The target is a demethylmenaquinone methyltransferase family protein. Its binding site brings together a helical stretch near the N-terminus, the loops flanking it, and a helical stretch near the C-terminus, forming a surface of mixed hydrophobic and charged side chains.

Target sequence: MAPLVPKQLSTKEVIKFLSAYTACDVSDALNQQGIVHGGLIPNLVNRSPVLNQASAVGKAYTVLYALKSDPRPAVKQSYIDEVPEDAIVVLGLPLELQLATAPYQRVTNALYGGLMSTRARYRKANGSVILGNIRDLDEHNELKYPVWSYGVGTTANGPVAKVVGINVPLEIKVTSSDPKKDEEILKINPGDYIVADKNGVVKIEDNEKLGEVLDYIPKRVEADTNVSKDIKDGKPAAESQKYWRGKI

The starting binder was a 123-residue nanobody: EVQLVESGGGLVQPGGSLRLSCAASGFTFKKYVMSWVRQAPGKGLEWVATILPPPSVTDYVDSVQGRFTISRDNAKKSLYLQMNSLRAEDTAVYYCARVRVLLWRSAEGIEKRGQGTLVTVSS

Modelled complex:
């Protein structure tokens, strides 16, 4: 009697699926969808070096900092006290504070420190991505809480910066492969899936194409496994790649 | 070539148990979402259970929850369905299937399936 309606995967199910693959695997699937840069959020370095298990998958919970002089009012609530379970916390600065393309920006003070990771872990966030500097490296590592950032810095941000948005889009200037463009704007939306590992940080939009991205990943990994076997057997790489990838 | 070969079906009394097996070949088994689907006599295909690649999240149709257990052995490229407390309405041909990620809970998501194994639950 009840109609058969396809059910979408829950956030937890998507996270579990993506956790079986690398950020590079995800980028390959995004390339297949015409996203030339493969969803890469560039110039981020893992600051939480735990063995081969230093990876995180979750939904972006975005936070926008600005200088204290910014006319936008400071957000009254502490952003870290409202982080949802399974989030990836993403902190960024507005375009006017970006001196060039990532990772160059005006705020040397750390946007994020050990107390924020302590709270995020308590709230069961899966990791943090900071488009700027962080401090307290040992605290993040002792918590086994994964953090990616542009850089490090010793000084707290309180004297210079304030939070002006929670769950708002973040925009960053990135380099462009088009020789006619000096830069492109990369947008990170609240709720984007974030896949981060030792290779870097990749975003996937939670939109109507998500299913195609997820379906492609295991097929491409399989094809490239077969390419690797062929190359080890002495076959030319170009021919092997064309053959196996053409079967997807 | 992708091949899925089911086995372990048979005749069993209500309340009994059976264990279905599926041997997979021709693809990187451990990387794919796998399901059991079934077709009762005169009926369409019905999704029964799904298991994801490691860490191997599982999901079941309500009518079998608590009675059936899906599992996989990636080293042996094998999928299993342990069926306990069987009922007459479980009578069906059971198929091992490789499925699309967002459509695993429906027959429309089947990418590949085997020829099936018959389970008959009868007094």
């Amino acid at each position: 009697m009840a109609p058969l309606v396809p059910k979408q995967l829950s956030t937890k199910e998507v996270i579990k699926f993506l956790s079986a693959y690398t950020a590079c695997d995800v980028s390959d699937a995004l390339n297949q969808q015409g996203i030339v840069h493969g969803g890469l959020i560039p110039n981020l370095v893992n600051r939480s070096p735990v063995l081969n298990q230093a990876s995180a998958v979750g939904k972006a919970y975005t936070v926008l900092y600005a200088l204290k002089s910014d006319p936008r009012p400071a957000v009254k609530q502490s952003y870290i006290d409202e982080v949802p379970e399974d989030a990836i916390v993403v902190l960024g600065l507005p375009l006017e504070l970006q001196l060039a393309t990532a990772p160059y920006q005006r705020v040397t003070n750390a946007l994020y420190g050990g107390l924020m990771s302590t709270r995020a872990r308590y709230r069961k966030a899966n990791g943090s991505v900071i488009l700027g500097n962080i401090r307290d490296l040992d605290e993040h590592n002792e918590l086994k809480y994964p953090v990616w950032s542009y850089g490090v810095g010793t000084t707290a941000n309180g004297p210079v910066a304030k939070v002006v948005g929670i769950n708002v889009p973040l925009e960053i200037k990135v380099t462009s492969s088009d020789p006619k463009k000096d830069e492109e704007i990369l947008k990170i939306n609240p709720g984007d899936y974030i896949v981060a590992d030792k290779n870097g940080v990749v975003k996937i939009e939670d939109n109507e194409k998500l299913g195609e991205v997820l379906d492609y990943i295991p097929k491409r990994v399989e094809a490239d496994t077969n390419v690797s076997k062929d190359i080890k057997d002495g076959k030319p790489a170009a021919e092997s790649q064309k053959y196996w990838r053409g079967k997807i | 070539e992708v091949q899925l070969v089911e086995s372990g079906g048979g005749l069993v009394q209500p309340g009994g148990s059976l264990r279905l097996s599926c041997a997979a070949s021709g693809f990187t088994f451990k990387k794919y979402v796998m399901s059991w689907v079934r077709q009762a006599p005169g009926k369409g295909l019905e999704w029964v259970a799904t298991i994801l690649p490691p860490p191997s999240v599982t999901d079941y149709v309500d009518s079998v929850q608590g009675r059936f257990t899906i599992s996989r052995d990636n080293a042996k490229k094998s999928l299993y369905l342990q069926m306990n407390s069987l009922r007459a309405e479980d009578t069906a041909v059971y198929y091992c299937a490789r499925v699309r990620v967002l459509l695993w809970r429906s027959a429309e998501g089947i990418e590949k399936r085997g020829q099936g194994t018959l389970v008959t639950v009868s007094s």

Residues are numbered sequentially along each chain, without an antibody numbering scheme. All structures and binding outcomes here were computed from modelled interfaces, and none was measured. Every swap was made in the binder, on the running best, which at first was the starting design.

The first design combined Val33Ser in CDR1 with Arg105Asp in CDR3. Val33 had rested on target Phe17, while Arg105 had touched target Lys7 and formed a salt bridge with Glu13. With these swaps, the binder was expected to bind less tightly. No reliable pose emerged. Serine probably offered the aromatic ring less than valine had, and aspartate may have repelled Glu13, but the two effects could not be separated.

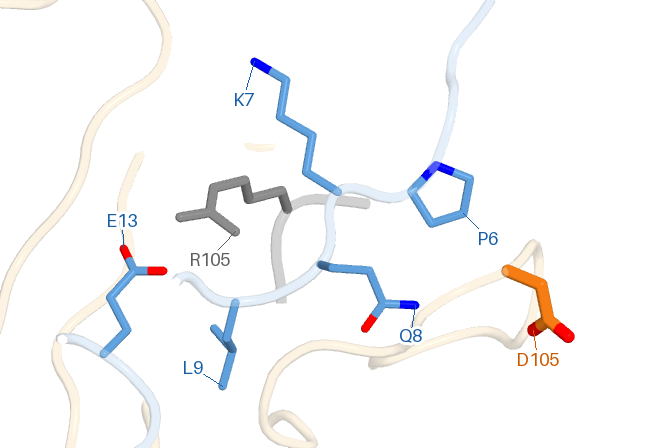
Arg105Asp laid onto the earlier design's pose near target Lys7, Leu9 and Glu13, with the old side chain gray, the new one orange and the target's residues blue. Dashes in these pictures mark polar contacts in a single prediction; the text counts only contacts that most of the models share.

Next came Val101Ile in CDR3. Val101 had nestled against target Leu9, Phe17 and Leu214, with its backbone hydrogen-bonded to Asp215. The predicted consequence was weakened binding. The variant could not be placed with confidence. Isoleucine adds just one carbon, so the result suggested that this hydrophobic patch was particular about size.

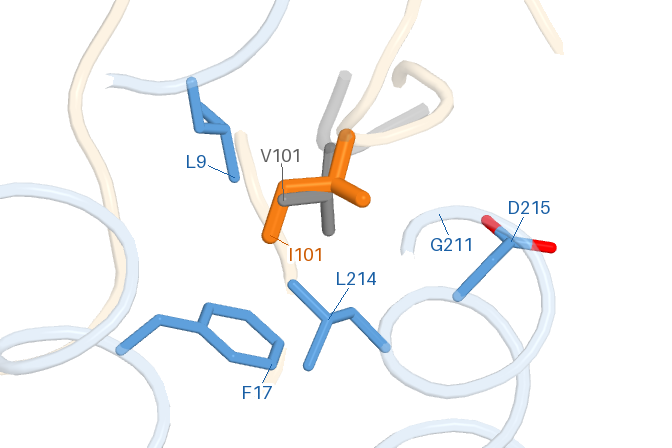
Val101Ile among target Leu9, Phe17, Leu214 and Asp215.

Val101Thr changed the same valine, putting a hydroxyl in place of a methyl beside target Leu9, Phe17 and Leu214. For this variant, predicted affinity fell relative to the running best. Its contacts remained uncertain. Threonine has nearly the shape of valine, which pointed to polarity as the likely problem: a hydroxyl is costly to bury among nonpolar side chains.

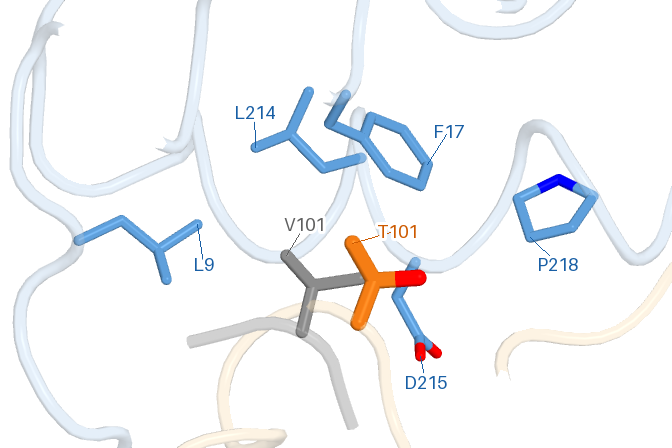
Val101Thr beside target Leu9, Phe17, Leu214 and Pro218.

Another design paired Phe27Ile in CDR1 with Arg100Gly in CDR3. Phe27 had only grazed target Glu222, whereas Arg100 had lain against target Asp215 in a salt bridge. The computed call was that binding was down. There was no dependable pose to inspect. Glycine cannot make that salt bridge and may have loosened the loop, although the swap at position 27 could also have contributed.

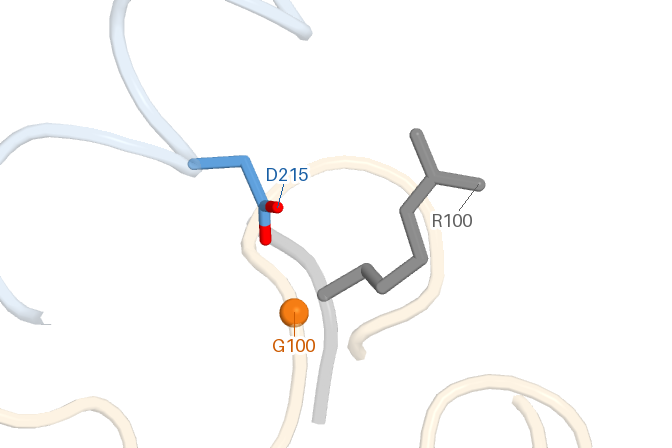
Arg100Gly next to target Asp215.

Val101Leu offered a longer, differently branched side chain to target Leu9, Phe17 and Leu214, the valine's packing partners. Judged against the running best, it conferred diminished binding in the model. Its position on the target was unresolved. Leucine is amply hydrophobic, so the site seemed to need valine's compact shape as well as its nonpolar character.

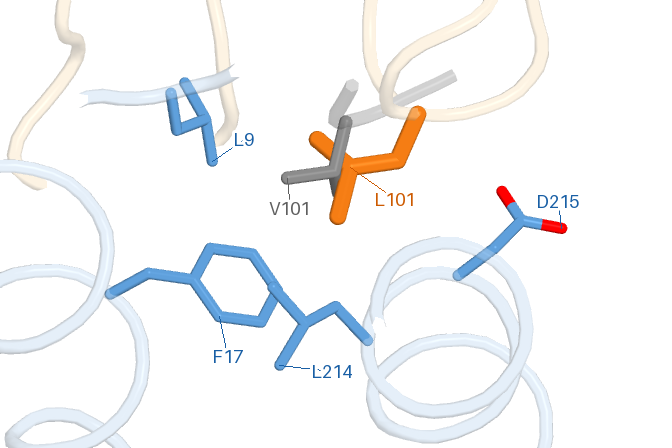
Val101Leu with target Leu9, Phe17, Leu214 and Asp215.

Thr28Leu altered a CDR1 residue that had leaned on target Glu222 and hydrogen-bonded to it through the backbone. Binding-wise, the variant was predicted to be improved. Leu28 kept both interactions, and binder Pro54 gained a contact with target Ala20. A backbone hydrogen bond can survive a change of side chain, and the larger leucine may have covered the helix surface better. This design became the running best.

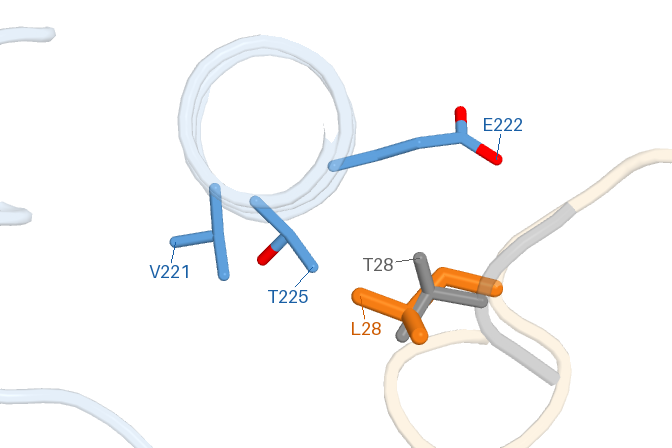
Thr28Leu alongside target Val221, Glu222 and Thr225.

On that background, Phe27Asn replaced the neighbouring aromatic residue, which had made only glancing contact with target Glu222. With this swap, the binder was expected to bind far less tightly. No trustworthy pose was obtained, and so marginal a contact did not explain the loss. Phenylalanine here often tucks into a nanobody's own fold, so a small polar replacement may have left CDR1 poorly supported.

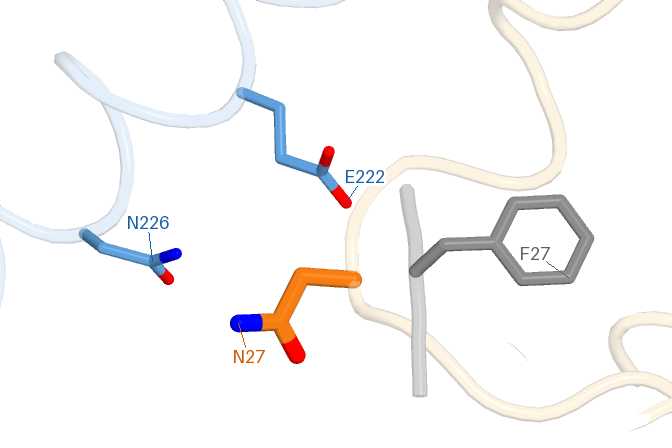
Phe27Asn laid onto the earlier design's pose near target Glu222 and Asn226.

Val101Ile was then made with Leu28 in place. In this running best, Val101 had touched target Phe17 and Leu214 and kept its backbone bond to Asp215. The modelled consequence was weakened binding. Ile101 retained those interactions and also reached target Leu9, while binder Pro54 lost contact with target Ala20. The extra bulk may have shifted how the binder sat, a reminder that touching more residues need not mean fitting better.

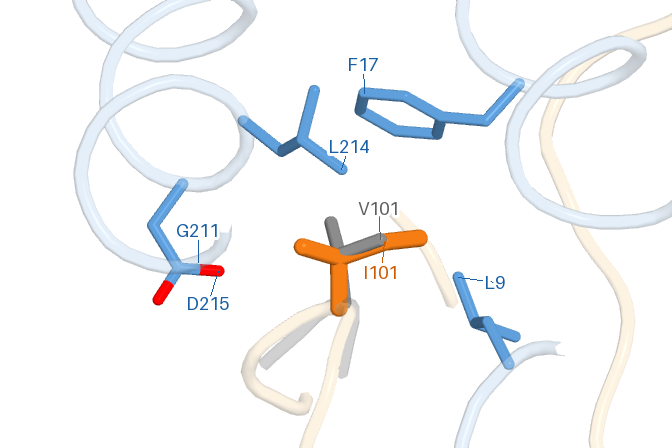
Val101Ile near target Leu9, Phe17, Gly211, Leu214 and Asp215.

Lys31His changed a well-connected CDR1 residue. Lys31 had lain along target Tyr21 and Val221, hydrogen-bonded to the backbone of Ala20, and used its own backbone to bond to Tyr21. For this variant, computed affinity fell sharply against the running best. The new contacts could not be established. Histidine, shorter and stiffer, probably could not reproduce lysine's combination of a long nonpolar stem and a hydrogen-bonding tip.

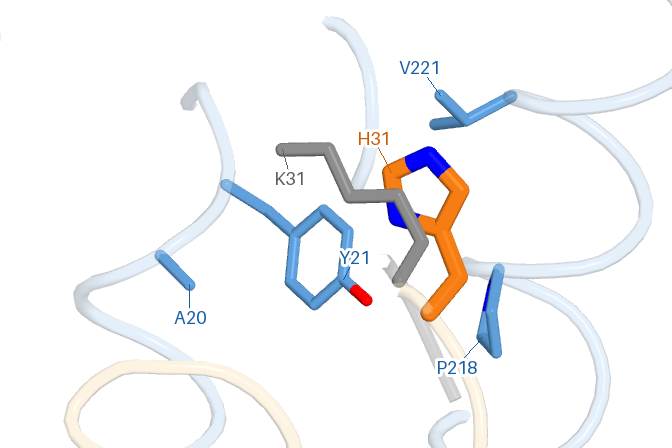
Lys31His beside target Ala20, Tyr21 and Val221.

Tyr32Gly removed a CDR1 side chain that had spread across target Pro218, Lys219 and Glu222 and hydrogen-bonded to that glutamate. The call from the model was that binding was far down. It gave no convincing pose. Glycine presumably left this part of the helix uncovered and made the loop more flexible.

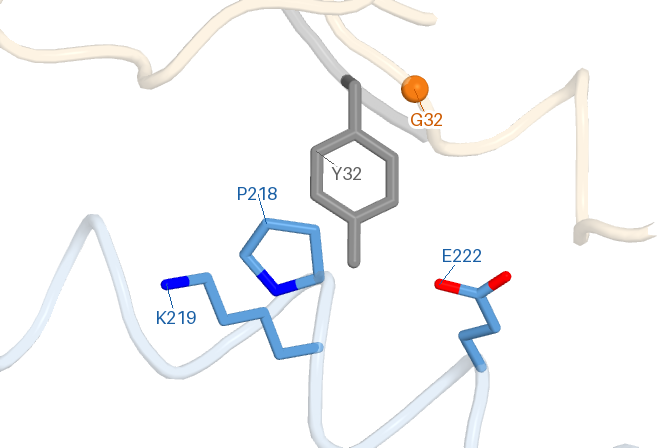
Tyr32Gly facing target Pro218, Lys219 and Glu222.

Tyr32Arg put a positive charge where the tyrosine had met target Pro218, Lys219 and Glu222. Judged against the running best, it conferred greatly diminished predicted binding. Arg32 touched Pro218 and formed a salt bridge with Glu222, but no longer packed against Lys219 or Glu222. Binder Val101 also lost its backbone bond to target Asp215, and binder Pro54 its contact with target Ala20. The new charge pair apparently could not repay the lost packing and the disturbance elsewhere.

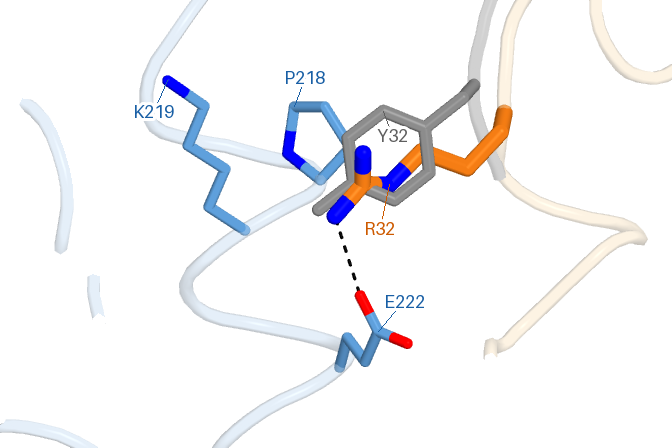
Tyr32Arg with target Pro218, Lys219 and Glu222.

Trp104Arg exchanged a CDR3 ring that had rested against target Leu9 and Glu13. In binding terms, the variant was predicted to be impaired. Arg104 still touched Leu9 and made a salt bridge with Glu13, while binder Pro54 came away from target Ala20. An exposed salt bridge competes with water, and this one was probably worth less than tryptophan's broad surface.

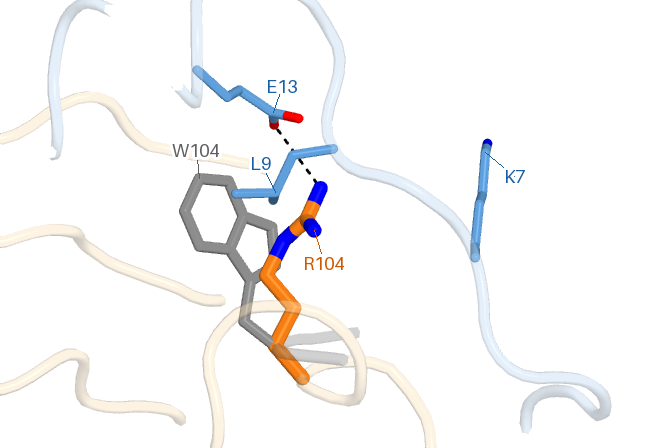
Trp104Arg near target Lys7, Leu9 and Glu13.

Pro54Asn replaced the CDR2 proline that touched target Ala20 in the running best. With this swap, the binder was expected to bind much more tightly. Asn54 made no persistent contact with the target, so the contacts did not explain the gain. One possibility was that releasing proline's backbone constraint let CDR2 settle into a more suitable shape. The swap was carried forward together with Thr28Leu.

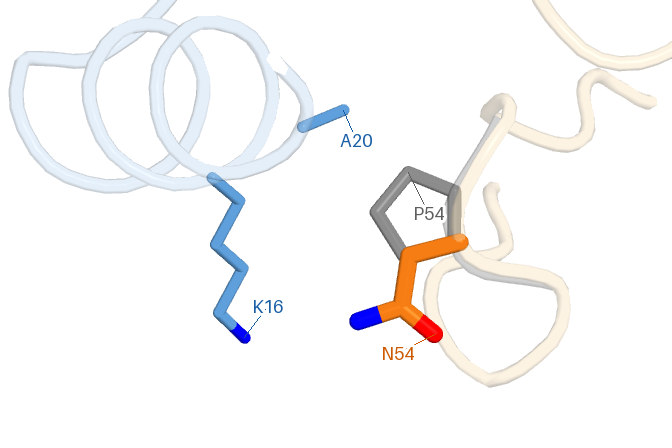
Pro54Asn near target Lys16 and Ala20.

The following design joined Tyr32Met in CDR1 with Leu102Ser in CDR3. Tyr32 had covered target Pro218, Lys219 and Glu222, hydrogen-bonding to Glu222, and Leu102 had touched target Leu9, Leu210, Gly211 and Leu214. The predicted consequence was strengthened binding. Met32 packed against Pro218 and Glu222, while Ser102 sat against Gly211 and hydrogen-bonded to target Asp215 through both backbone and side chain.

Elsewhere, binder Arg98 gained a salt bridge with target Glu222, binder Val101 reached target Leu9, and binder Asp59 was no longer close to the like charge of target Glu13. Binder Lys31 and Leu52 lost their respective contacts with target Val221 and Lys16. Methionine may have preserved uncharged packing that glycine and arginine could not, while serine supplied a polar anchor. Neither swap was tested alone, so the credit belonged to the pair, and both entered the running best.

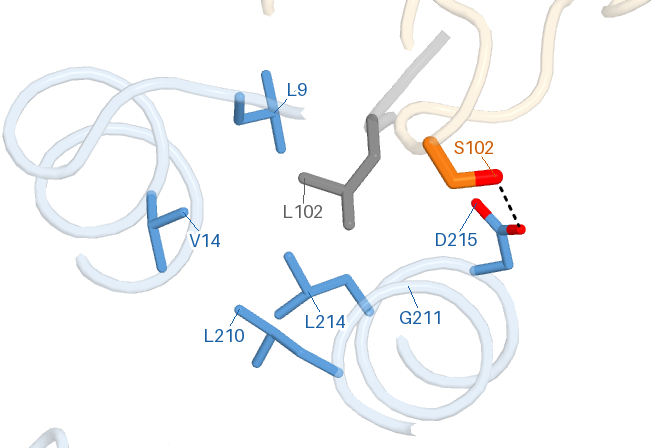
Leu102Ser among target Leu9, Leu210, Gly211, Leu214 and Asp215.

Leu52Ile moved the branch point of a CDR2 side chain that had rested on target Phe17. For this variant, predicted affinity stayed about level with the running best. Ile52 touched target Lys16 as well as Phe17, but binder Asp59 again approached target Glu13. Binder Val101 took over from Arg100 in packing against target Asp215 and lost touch with target Leu9. These small changes may have cancelled out, and the swap was not kept.

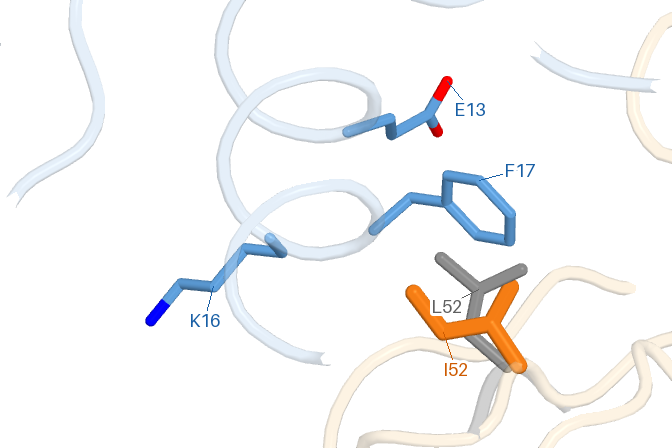
Leu52Ile beside target Glu13, Lys16 and Phe17.

Leu28Phe was combined with Asn54Ser. By now Leu28 lay against target Val221, Glu222 and Thr225, with its backbone bond to Glu222, while Asn54 just brushed target Lys16. The computed call was that binding was down. Phe28 kept the backbone bond and the Val221 and Glu222 contacts but lost Thr225, and Ser54 remained at the fringe of Lys16. The rigid ring may have fitted the helix less well, or serine may have suited CDR2 less than asparagine did. Neither swap was retained.

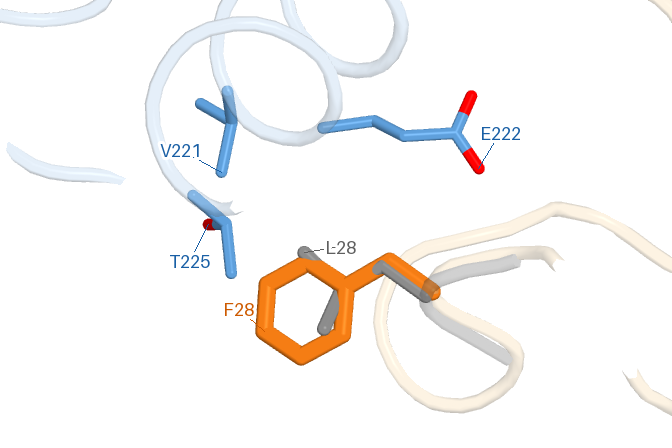
Leu28Phe alongside target Val221, Glu222 and Thr225.

The best design overall carried Thr28Leu, Tyr32Met, Pro54Asn and Leu102Ser. It ranked far above the start in predicted binding, and its interface was modelled with confidence.

Its sequence: EVQLVESGGGLVQPGGSLRLSCAASGFLFKKMVMSWVRQAPGKGLEWVATILPNPSVTDYVDSVQGRFTISRDNAKKSLYLQMNSLRAEDTAVYYCARVRVSLWRSAEGIEKRGQGTLVTVSS

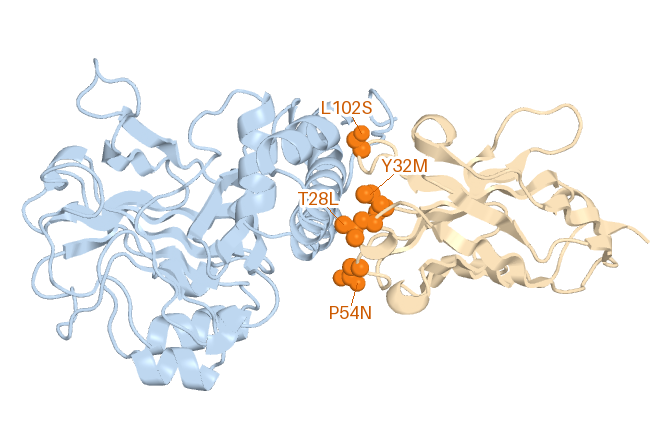
The whole final complex, with the target pale blue, the binder pale orange and the side chains that differ from the start as orange spheres.

For this target, the predictions favored a compact nonpolar residue on the patch formed by Leu9, Phe17 and Leu214. Valine at binder position 101 outranked both the larger isoleucine and leucine and the polar threonine. Around it, the best design gave the target's acidic residues partners: Asp215 met binder Arg100, Ser102 and the Val101 backbone, Glu13 met binder Arg105, and Glu222 met binder Arg98. Binder Glu111 paired with target Lys219, binder Val33 and Leu52 covered target Phe17, and binder Trp104 lay over target Leu9 and Glu13.

In CDR1, the predictions favored leucine at 28 along the target helix, lysine at 31 against target Ala20 and Tyr21, and a sizeable uncharged side chain at 32 over target Pro218, either tyrosine or, together with Ser102, methionine. They also favored phenylalanine at 27 and, in CDR2, asparagine at 54, perhaps for loop shape, since both made little contact. The swaps to avoid were those that enlarged Val101 or made it polar, cut a contacting side chain down to glycine, or traded aromatic packing at 32 or 104 for an arginine salt bridge.